# Tuning an antibody against a Bacteroidota acyl carrier protein

The target is an acyl carrier protein from Bacteroidota. Its binding site is largely helical, with adjoining loops, and mixes hydrophobic, polar and charged side chains.

Target sequence: MSQTDIYYRIRRILSFNFNVEDHGNLYTASLNNQLGLSPMELNLLLYHIEQSFNIKLKDGLETEVSSLNQLVSYVSHEVNRKNLN

Starting antibody Fv: VH: QVQLQQSGPEDVKPGASVKISCKASGYGFNEYLSSFNWVKQSPGKGLEWLAHINVFPRSAYNPSLKSRATLTVDKSSSTVYLELRSLTSEDSSVYYCARTYMLSDDGPFDYWGQGTTVTVSS VL: DIVMTQTPSSLPVSLGDQASISCRSSQSLLDIYGNNWLEWYLQKPGQSPKLLIYKASNRYSGVPDRFSGSGSGTDFTLKISRVEAEDLGIYYCFQAVQRPLTFGAGTKLELK

Predicted structure:
Amino acid sequence: MSQTDIYYRIRRILSFNFNVEDHGNLYTASLNNQLGLSPMELNLLLYHIEQSFNIKLKDGLETEVSSLNQLVSYVSHEVNRKNLN
Amino acid sequence: QVQLQQSGPEDVKPGASVKISCKASGYGFNEYLSSFNWVKQSPGKGLEWLAHINVFPRSAYNPSLKSRATLTVDKSSSTVYLELRSLTSEDSSVYYCARTYMLSDDGPFDYWGQGTTVTVSS
Amino acid sequence: DIVMTQTPSSLPVSLGDQASISCRSSQSLLDIYGNNWLEWYLQKPGQSPKLLIYKASNRYSGVPDRFSGSGSGTDFTLKISRVEAEDLGIYYCFQAVQRPLTFGAGTKLELK
């Protein structure tokens, strides 16, 4: 699964589940400042991603990820690691 | 079993507001994965999507509402509310709430309330 | 806004007939994963709509296998292999690819 595929799937989650307005290119958008996600909403987003991709993200990831492309990279790593098993 | 129970019919005058409730039971209100849509059905015009709310809450609205609607959620009672303001005769319709479970491949509106009839009469 | 065009507007049938309902969208409903975000709903007289088909061809839980959905991109079809009395009502197609989410105008399946 490519990073582009993961990016657009996360954008659908943001748009349809979280009602985040989908304007232009959001790849490098700050999760808090530009997308407006509170810390609690970021935790909920990570939970939605885990369920949607059928992966487990490490505890405390919400304190390490700040931008959408960074989040995509973490998710891509876990999706590809799971698929190699 | 999921059930969505809506409030009863409303008879109101032009310019008034109404607030319709939709209470979810039977695991219909998952605080992480459930969300709710409102759909209007008017005679001869079929179905129109109005708005979406999740339980965080965050909402999104059809521009056709012209900022006359507000969705809210009360987590403690598992109830979603639709408020419609500045009503006209064009708002006379049946209003449905419908649940979406975003991790399901079963589609966005898997359970529907029974509908609430709003009649706006001069 | 994505316009959803259903044909026919009314479909008279006899019980046991095969029925076919068409839905055309003004824009593609196909995403980059190959999912078609097209749904079919049935509203029986005096009832709320009920989900029949999601992602163009998947039957929702409890929907009889006489219902089938097909199509991709902009052209979609719902077929009922043998119409039963409980199938009568108004069928709506619906797109979930982009907001505002939109329904077709409906197809009334009714007895001749």

All structures and effects on binding described here are computed, and none has been tested by experiment. Antibody residues carry the prefix H: or L: for the heavy or light chain, while target residues have no prefix. Numbering runs sequentially along each chain. Each mutant is built from and compared with the incumbent, the best design so far.

## L:I32F

In the starting design, L:Ile32 of CDR-L1 rests against Tyr8. If the binder is edited by L:I32F, it is predicted to bind the target more strongly. The phenylalanine keeps Tyr8 and also reaches Asp5 and Arg9, probably because its broad ring covers more of the helix face. This mutant becomes the incumbent.

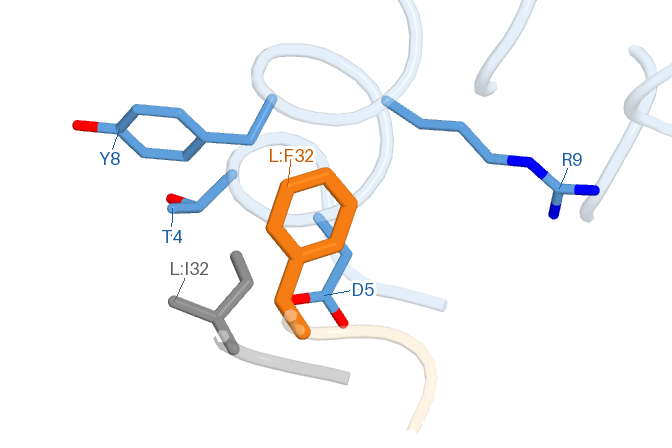
L:I32F beside Thr4, Asp5, Tyr8 and Arg9, with the old side chain gray, the new one orange and target residues blue. These views use one predicted model apiece and draw its polar contacts as dashes; the text follows the consensus of the predictions, so the two can differ.

## H:S59Y

H:Ser59 in CDR-H2 only grazes Asn19. Introduce H:S59Y and what you get is no real shift in predicted binding. The tyrosine is just as peripheral, so its bulk seems to go unused. Elsewhere, H:Phe56 gains Met40, while L:Phe32 loses Asp5 and L:Arg99 stops packing against Phe16. The incumbent stays.

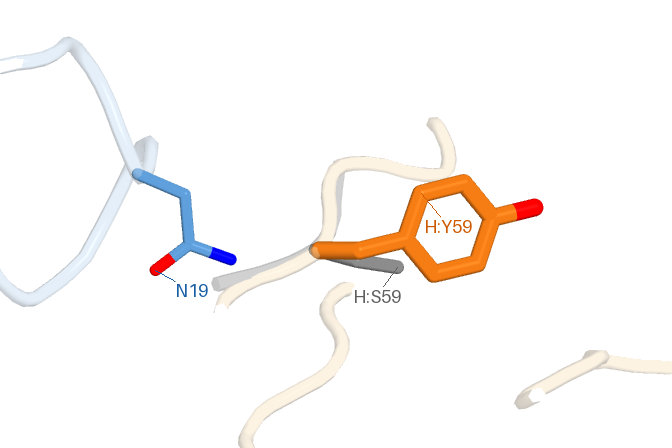
H:S59Y beside Asn19.

## L:F32I and L:Y33F

L:Phe32 covers Asp5, Tyr8 and Arg9, and its neighbor L:Tyr33 leans on Arg9. When you put L:F32I and L:Y33F into the binder, predicted affinity falls. The restored isoleucine touches only Asp5, L:Phe33 meets Asp5 and Arg9, and H:Leu103 loses Gln51. Undoing the earlier gain is a plausible cause, although the missing tyrosine hydroxyl may also matter. Neither change is kept.

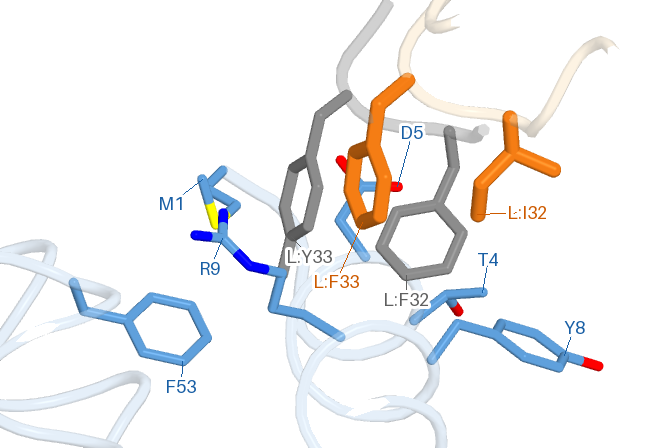
L:F32I and L:Y33F with nearby target residues, including Asp5, Tyr8 and Arg9.

## H:R58E

H:Arg58 in CDR-H2 lies against Phe18 and Glu41 and forms a salt bridge with the latter. It also hydrogen-bonds to the Gly36 backbone and, through its own backbone, to Asn19. All told, the H:R58E mutant is predicted to bind far more weakly. It has no reliably modeled bound arrangement, so its contacts are unknown. Reversing the charge probably turns attraction to Glu41 into repulsion. The arginine stays.

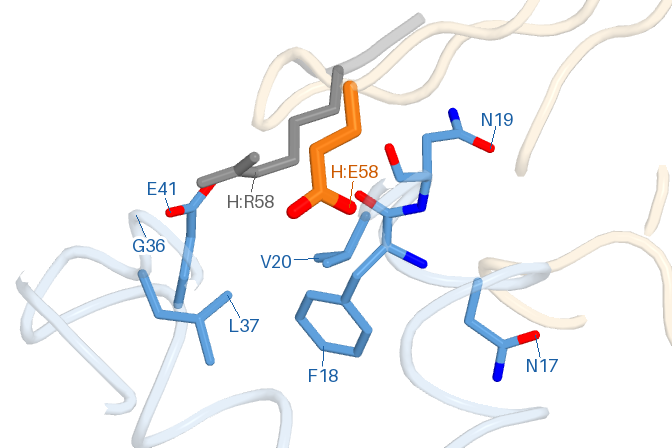
H:R58E laid onto the incumbent's pose, near Phe18, Asn19, Gly36 and Glu41.

## L:L101Y

L:Leu101 in CDR-L3 sits against Phe16. If the binder receives L:L101Y, it is expected to bind much less strongly. The tyrosine still meets Phe16, as H:Thr100 now does. However, L:Arg99 gives up its hold on Phe16 and Asn19 and forms a salt bridge with Glu21. The larger ring appears to disturb a neighbor's interactions, and the change is dropped.

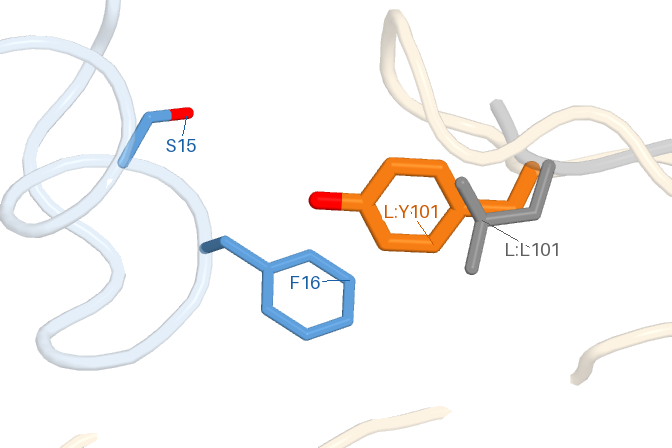
L:L101Y beside Ser15 and Phe16.

## H:L103Y

H:Leu103 in CDR-H3 lies along Tyr47, His48 and Gln51. Introduce H:L103Y and the result is a decline in predicted binding. The tyrosine retains Tyr47 and His48 but trades Gln51 for Leu44, and H:Met102 loses contact with His48. Leucine may fit this helix with less disturbance to the loop, and it is retained.

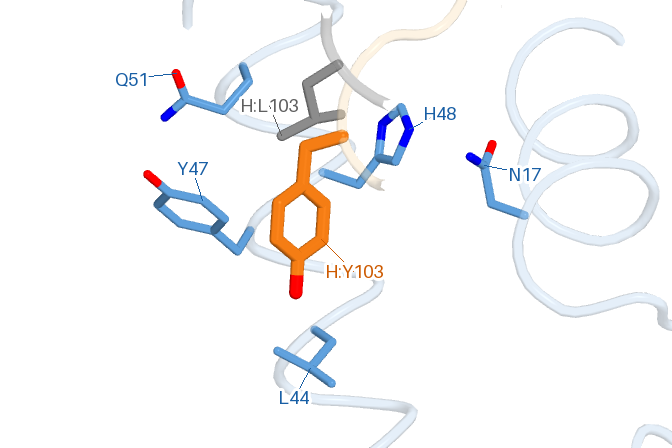
H:L103Y among Leu44, Tyr47, His48 and Gln51.

## H:R58Q

H:R58Q puts a neutral amide in place of the arginine that engages Phe18, Asn19, Gly36 and Glu41. With this change, computed affinity falls steeply, and the antibody cannot be placed on the target with confidence. Glutamine should not repel Glu41, so losing arginine's charge and reach seems costly in itself. The incumbent stands.

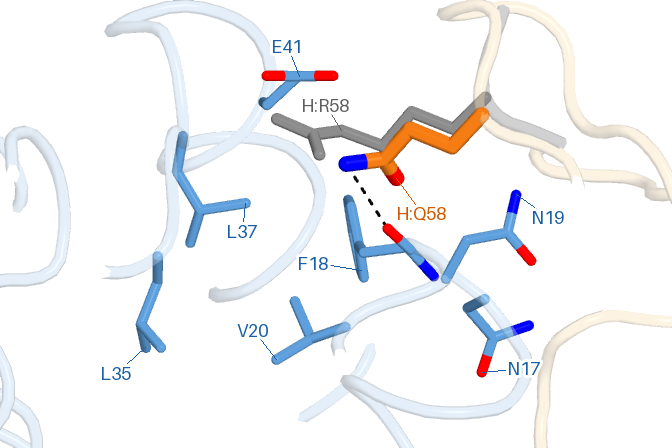
H:R58Q near Phe18, Asn19, Leu37 and Glu41.

## H:S34Q and L:F32I

H:Ser34 in CDR-H1 has no lasting target contact, whereas L:Phe32 spans Asp5, Tyr8 and Arg9. All told, the mutant with H:S34Q and L:F32I is predicted to bind more weakly. The glutamine finds no steady partner and the isoleucine only brushes Asp5 and Tyr8, though H:Met102 gains Phe18. Loss of the ring is again the likely cause, but a cost from H:S34Q cannot be excluded. Both are discarded.

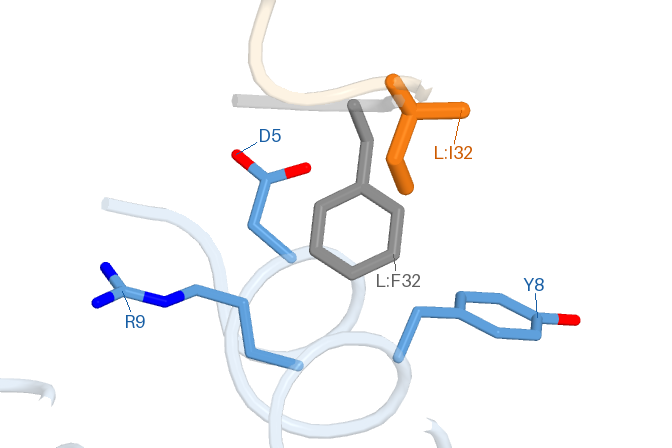
L:F32I beside Asp5, Tyr8 and Arg9.

## H:A60V

H:Ala60 in CDR-H2 touches Asn19 in a target loop. If the binder is edited by H:A60V, it is predicted to bind more strongly. Valine touches the same residue and may fill the space beside it more fully. H:Met102 also gains Phe18, while H:Arg58 loses its packing against Phe18 and Glu41 but keeps its salt bridge and hydrogen bonds. This mutant, which also carries L:I32F, becomes the incumbent.

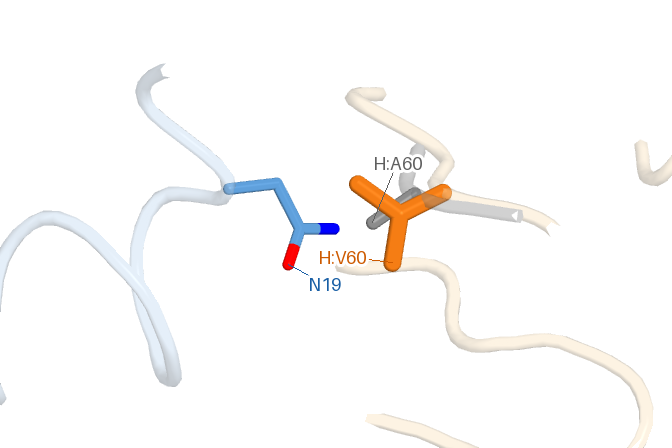
H:A60V beside Asn19.

## H:G28S

H:Gly28 in CDR-H1 makes no consistent contact with the target. Introduce H:G28S and you get essentially no shift in computed binding. Serine makes none either, which probably explains the indifference. The change is not carried forward.

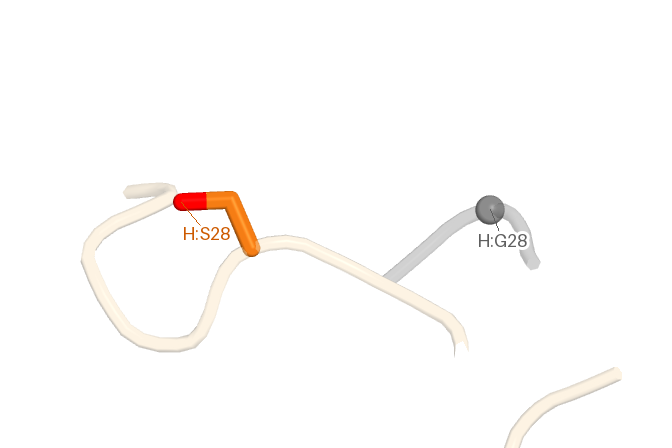
H:G28S with the old binder laid onto the new pose and no target residue close enough to draw.

## H:R58Q in the H:Val60 background

In the present incumbent, H:Arg58 bonds to Asn19, Gly36 and Glu41. When you put H:R58Q into this binder, predicted affinity again falls sharply, and no dependable complex emerges. Since the arginine has already lost its packing here, its polar interactions look like the important contribution. The incumbent is unchanged.

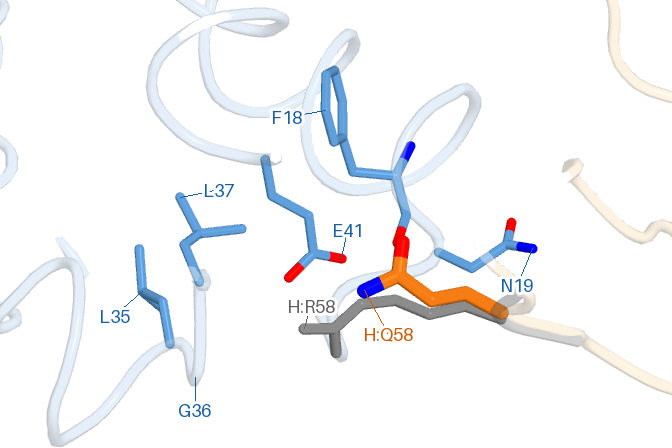
H:R58Q laid onto the incumbent's pose, near Asn19, Gly36 and Glu41.

## H:N30D

H:Asn30 in CDR-H1 has no stable partner on the target. All told, the H:N30D mutant is modeled to bind about as strongly. The aspartate also lacks a partner, so its charge probably matters little. A contact appears between H:Asp105 and Ser52 without evident benefit, and the incumbent stays.

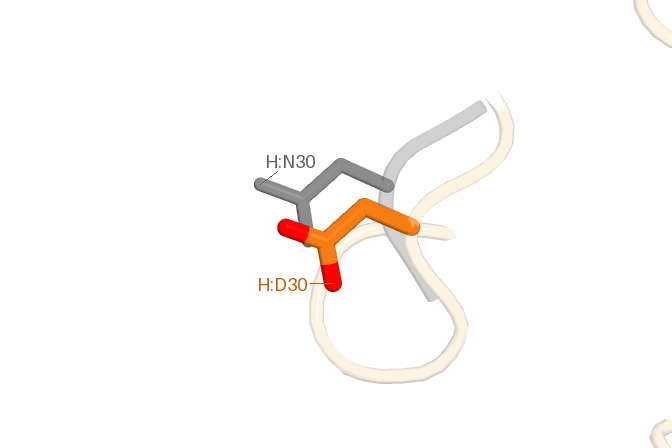
H:N30D, with no target residue near enough to show.

## L:R99Q and L:L101I

L:Arg99 hydrogen-bonds to Asn19 and the backbones of Ser15 and Phe16, and both it and L:Leu101 press against Phe16. If the binder takes L:R99Q and L:L101I together, it is expected to bind far less strongly. Both new residues still touch Phe16, but those hydrogen bonds vanish. Their loss is a likely reason, although isoleucine's different branching may contribute. The pair is rejected.

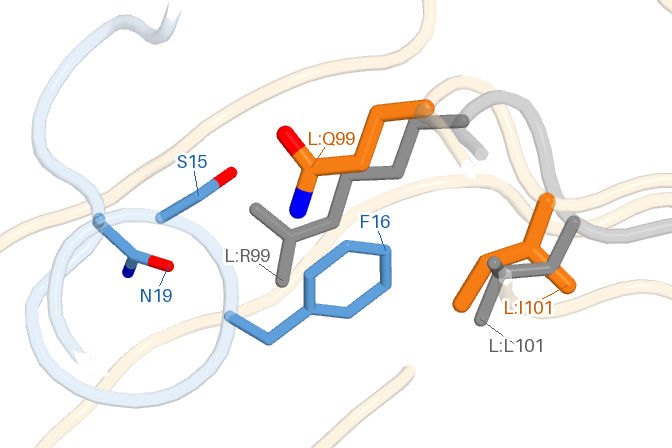
L:R99Q and L:L101I beside Ser15, Phe16 and Asn19.

## L:Y33T

L:Tyr33 now rests on Asp5 and Arg9. Introduce L:Y33T and what you get is no appreciable shift in predicted binding. Threonine touches Tyr8 instead, and L:Phe32 loses Thr4 and Asp5. An aromatic ring therefore seems dispensable at L:33. The incumbent stays.

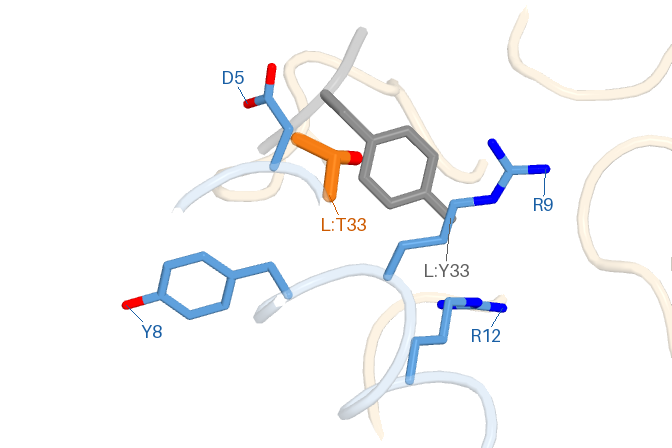
L:Y33T near Asp5, Tyr8, Arg9 and Arg12.

## H:R58F

H:R58F substitutes an aromatic ring for the arginine bonded to Asn19, Gly36 and Glu41. When you make this change, predicted affinity drops heavily, and the binding geometry is left uncertain. Phenylalanine offers bulk but no charge or side-chain hydrogen bond donor, which suggests that size cannot replace arginine's chemistry. The change is dropped.

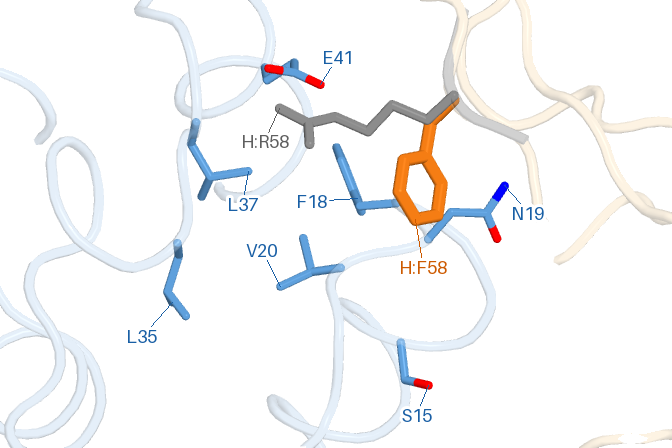
H:R58F laid onto the incumbent's pose, near Phe18, Asn19 and Glu41.

## H:I53S and H:N54I

In CDR-H2, H:Ile53 skims Asn19 and H:Asn54 hydrogen-bonds to the Asn17 backbone. All told, the mutant with H:I53S and H:N54I is predicted to bind much more weakly. H:Ser53 remains marginal, and H:Ile54 meets Phe18 without bonding to Asn17. H:Phe56 and H:Met102 both lose Phe18, though H:Arg58 gains a bond to its backbone. The lost Asn17 bond, rearranged packing or weaker internal support for the loop could each be responsible. Neither change is kept.

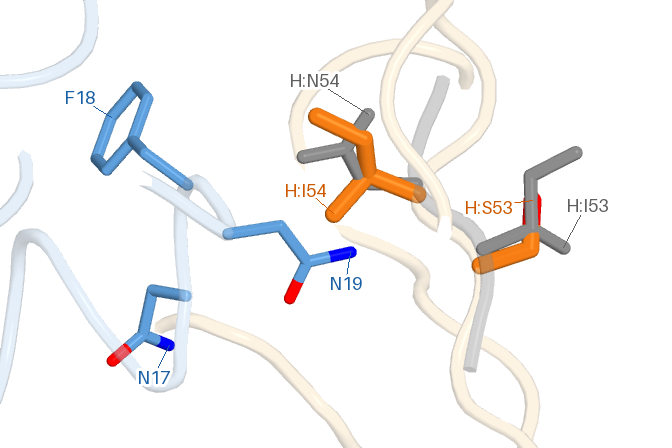
H:I53S and H:N54I beside Asn17, Phe18 and Asn19.

## L:Y33E and L:W37Y

In CDR-L1, L:Tyr33 contacts Asp5 and Arg9, and L:Trp37 lies against Arg12. If the binder is edited by L:Y33E and L:W37Y, it is predicted to bind more strongly. L:Glu33 forms a salt bridge with Arg9 and touches Met1 and Asp5, while L:Tyr37 keeps the Arg12 packing and adds a hydrogen bond to it. L:Phe32 loses Asp5, but CDR-H3 gains hydrogen bonds from H:Ser104 to Asn17 and from H:Asp105 to Arg12 and His48. Giving the target's arginines polar partners probably helps, though neither change can be credited alone. This mutant becomes the incumbent.

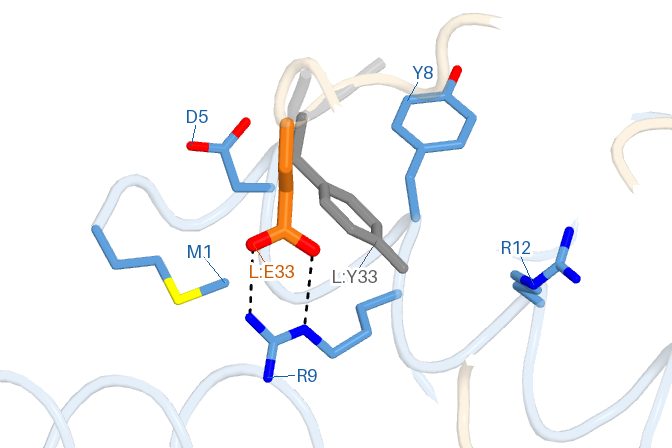
L:Y33E among Met1, Asp5, Tyr8, Arg9 and Arg12.

## H:Y101F and L:R99Q

H:Tyr101 in CDR-H3 scarcely reaches Asn17, while L:Arg99 bonds to Ser15, Phe16 and Asn19. When you put H:Y101F and L:R99Q into the binder, computed affinity falls. H:Phe101 has no steady contact, L:Gln99 retains only packing against Phe16, and H:Arg58 no longer packs against Asn19. The missing L:Arg99 bonds are again the likely cause, although that change is never tested alone. The incumbent stays.

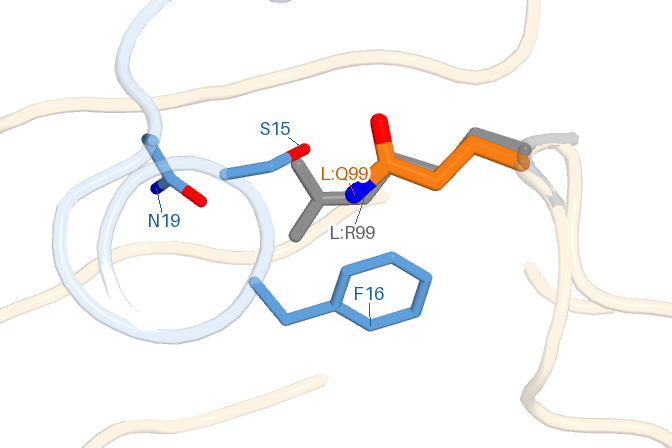
L:R99Q beside Ser15, Phe16 and Asn19.

## What the target wants from a binder

The best design combines H:A60V, L:I32F, L:Y33E and L:W37Y. It is predicted to bind far more strongly than the starting antibody, and its interface is modeled with confidence.

Final sequence: VH: QVQLQQSGPEDVKPGASVKISCKASGYGFNEYLSSFNWVKQSPGKGLEWLAHINVFPRSVYNPSLKSRATLTVDKSSSTVYLELRSLTSEDSSVYYCARTYMLSDDGPFDYWGQGTTVTVSS VL: DIVMTQTPSSLPVSLGDQASISCRSSQSLLDFEGNNYLEWYLQKPGQSPKLLIYKASNRYSGVPDRFSGSGSGTDFTLKISRVEAEDLGIYYCFQAVQRPLTFGAGTKLELK

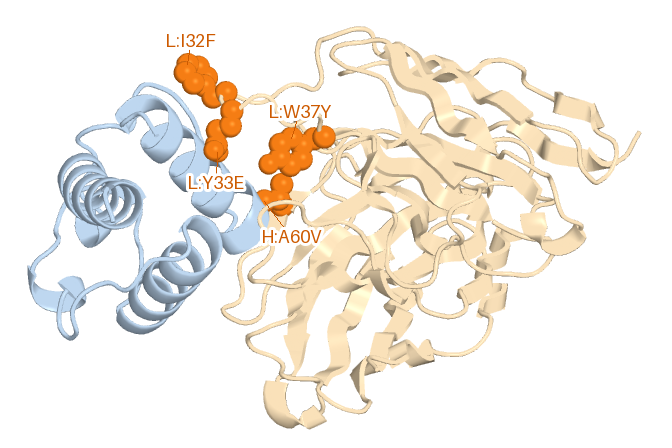
The final complex, with the target pale blue, the binder pale orange and side chains that differ from the start as orange spheres.

The predictions favor arginine at H:58 most clearly, where it joins Glu41 to the loop residues Asn19 and Gly36. Acidic, amide and aromatic replacements all fare badly. With less certainty, because the evidence comes from paired changes, they also favor L:Arg99 and H:Asn54 as hydrogen bond partners for the backbone from Ser15 to Asn17.

Along the target's first helix, they favor phenylalanine at L:32 against Tyr8, and the combination of glutamate at L:33 and tyrosine at L:37 facing Arg9 and Arg12. Elsewhere they favor aliphatic side chains: valine at H:60 beside Asn19, leucine at L:101 on Phe16, and leucine at H:103 against Tyr47 and His48.

The predictions argue against enlarging either leucine to tyrosine or giving up hydrogen bonds to the target's backbone. They show little return from the changes tried at H:28, H:30 and H:59, which scarcely engage the target.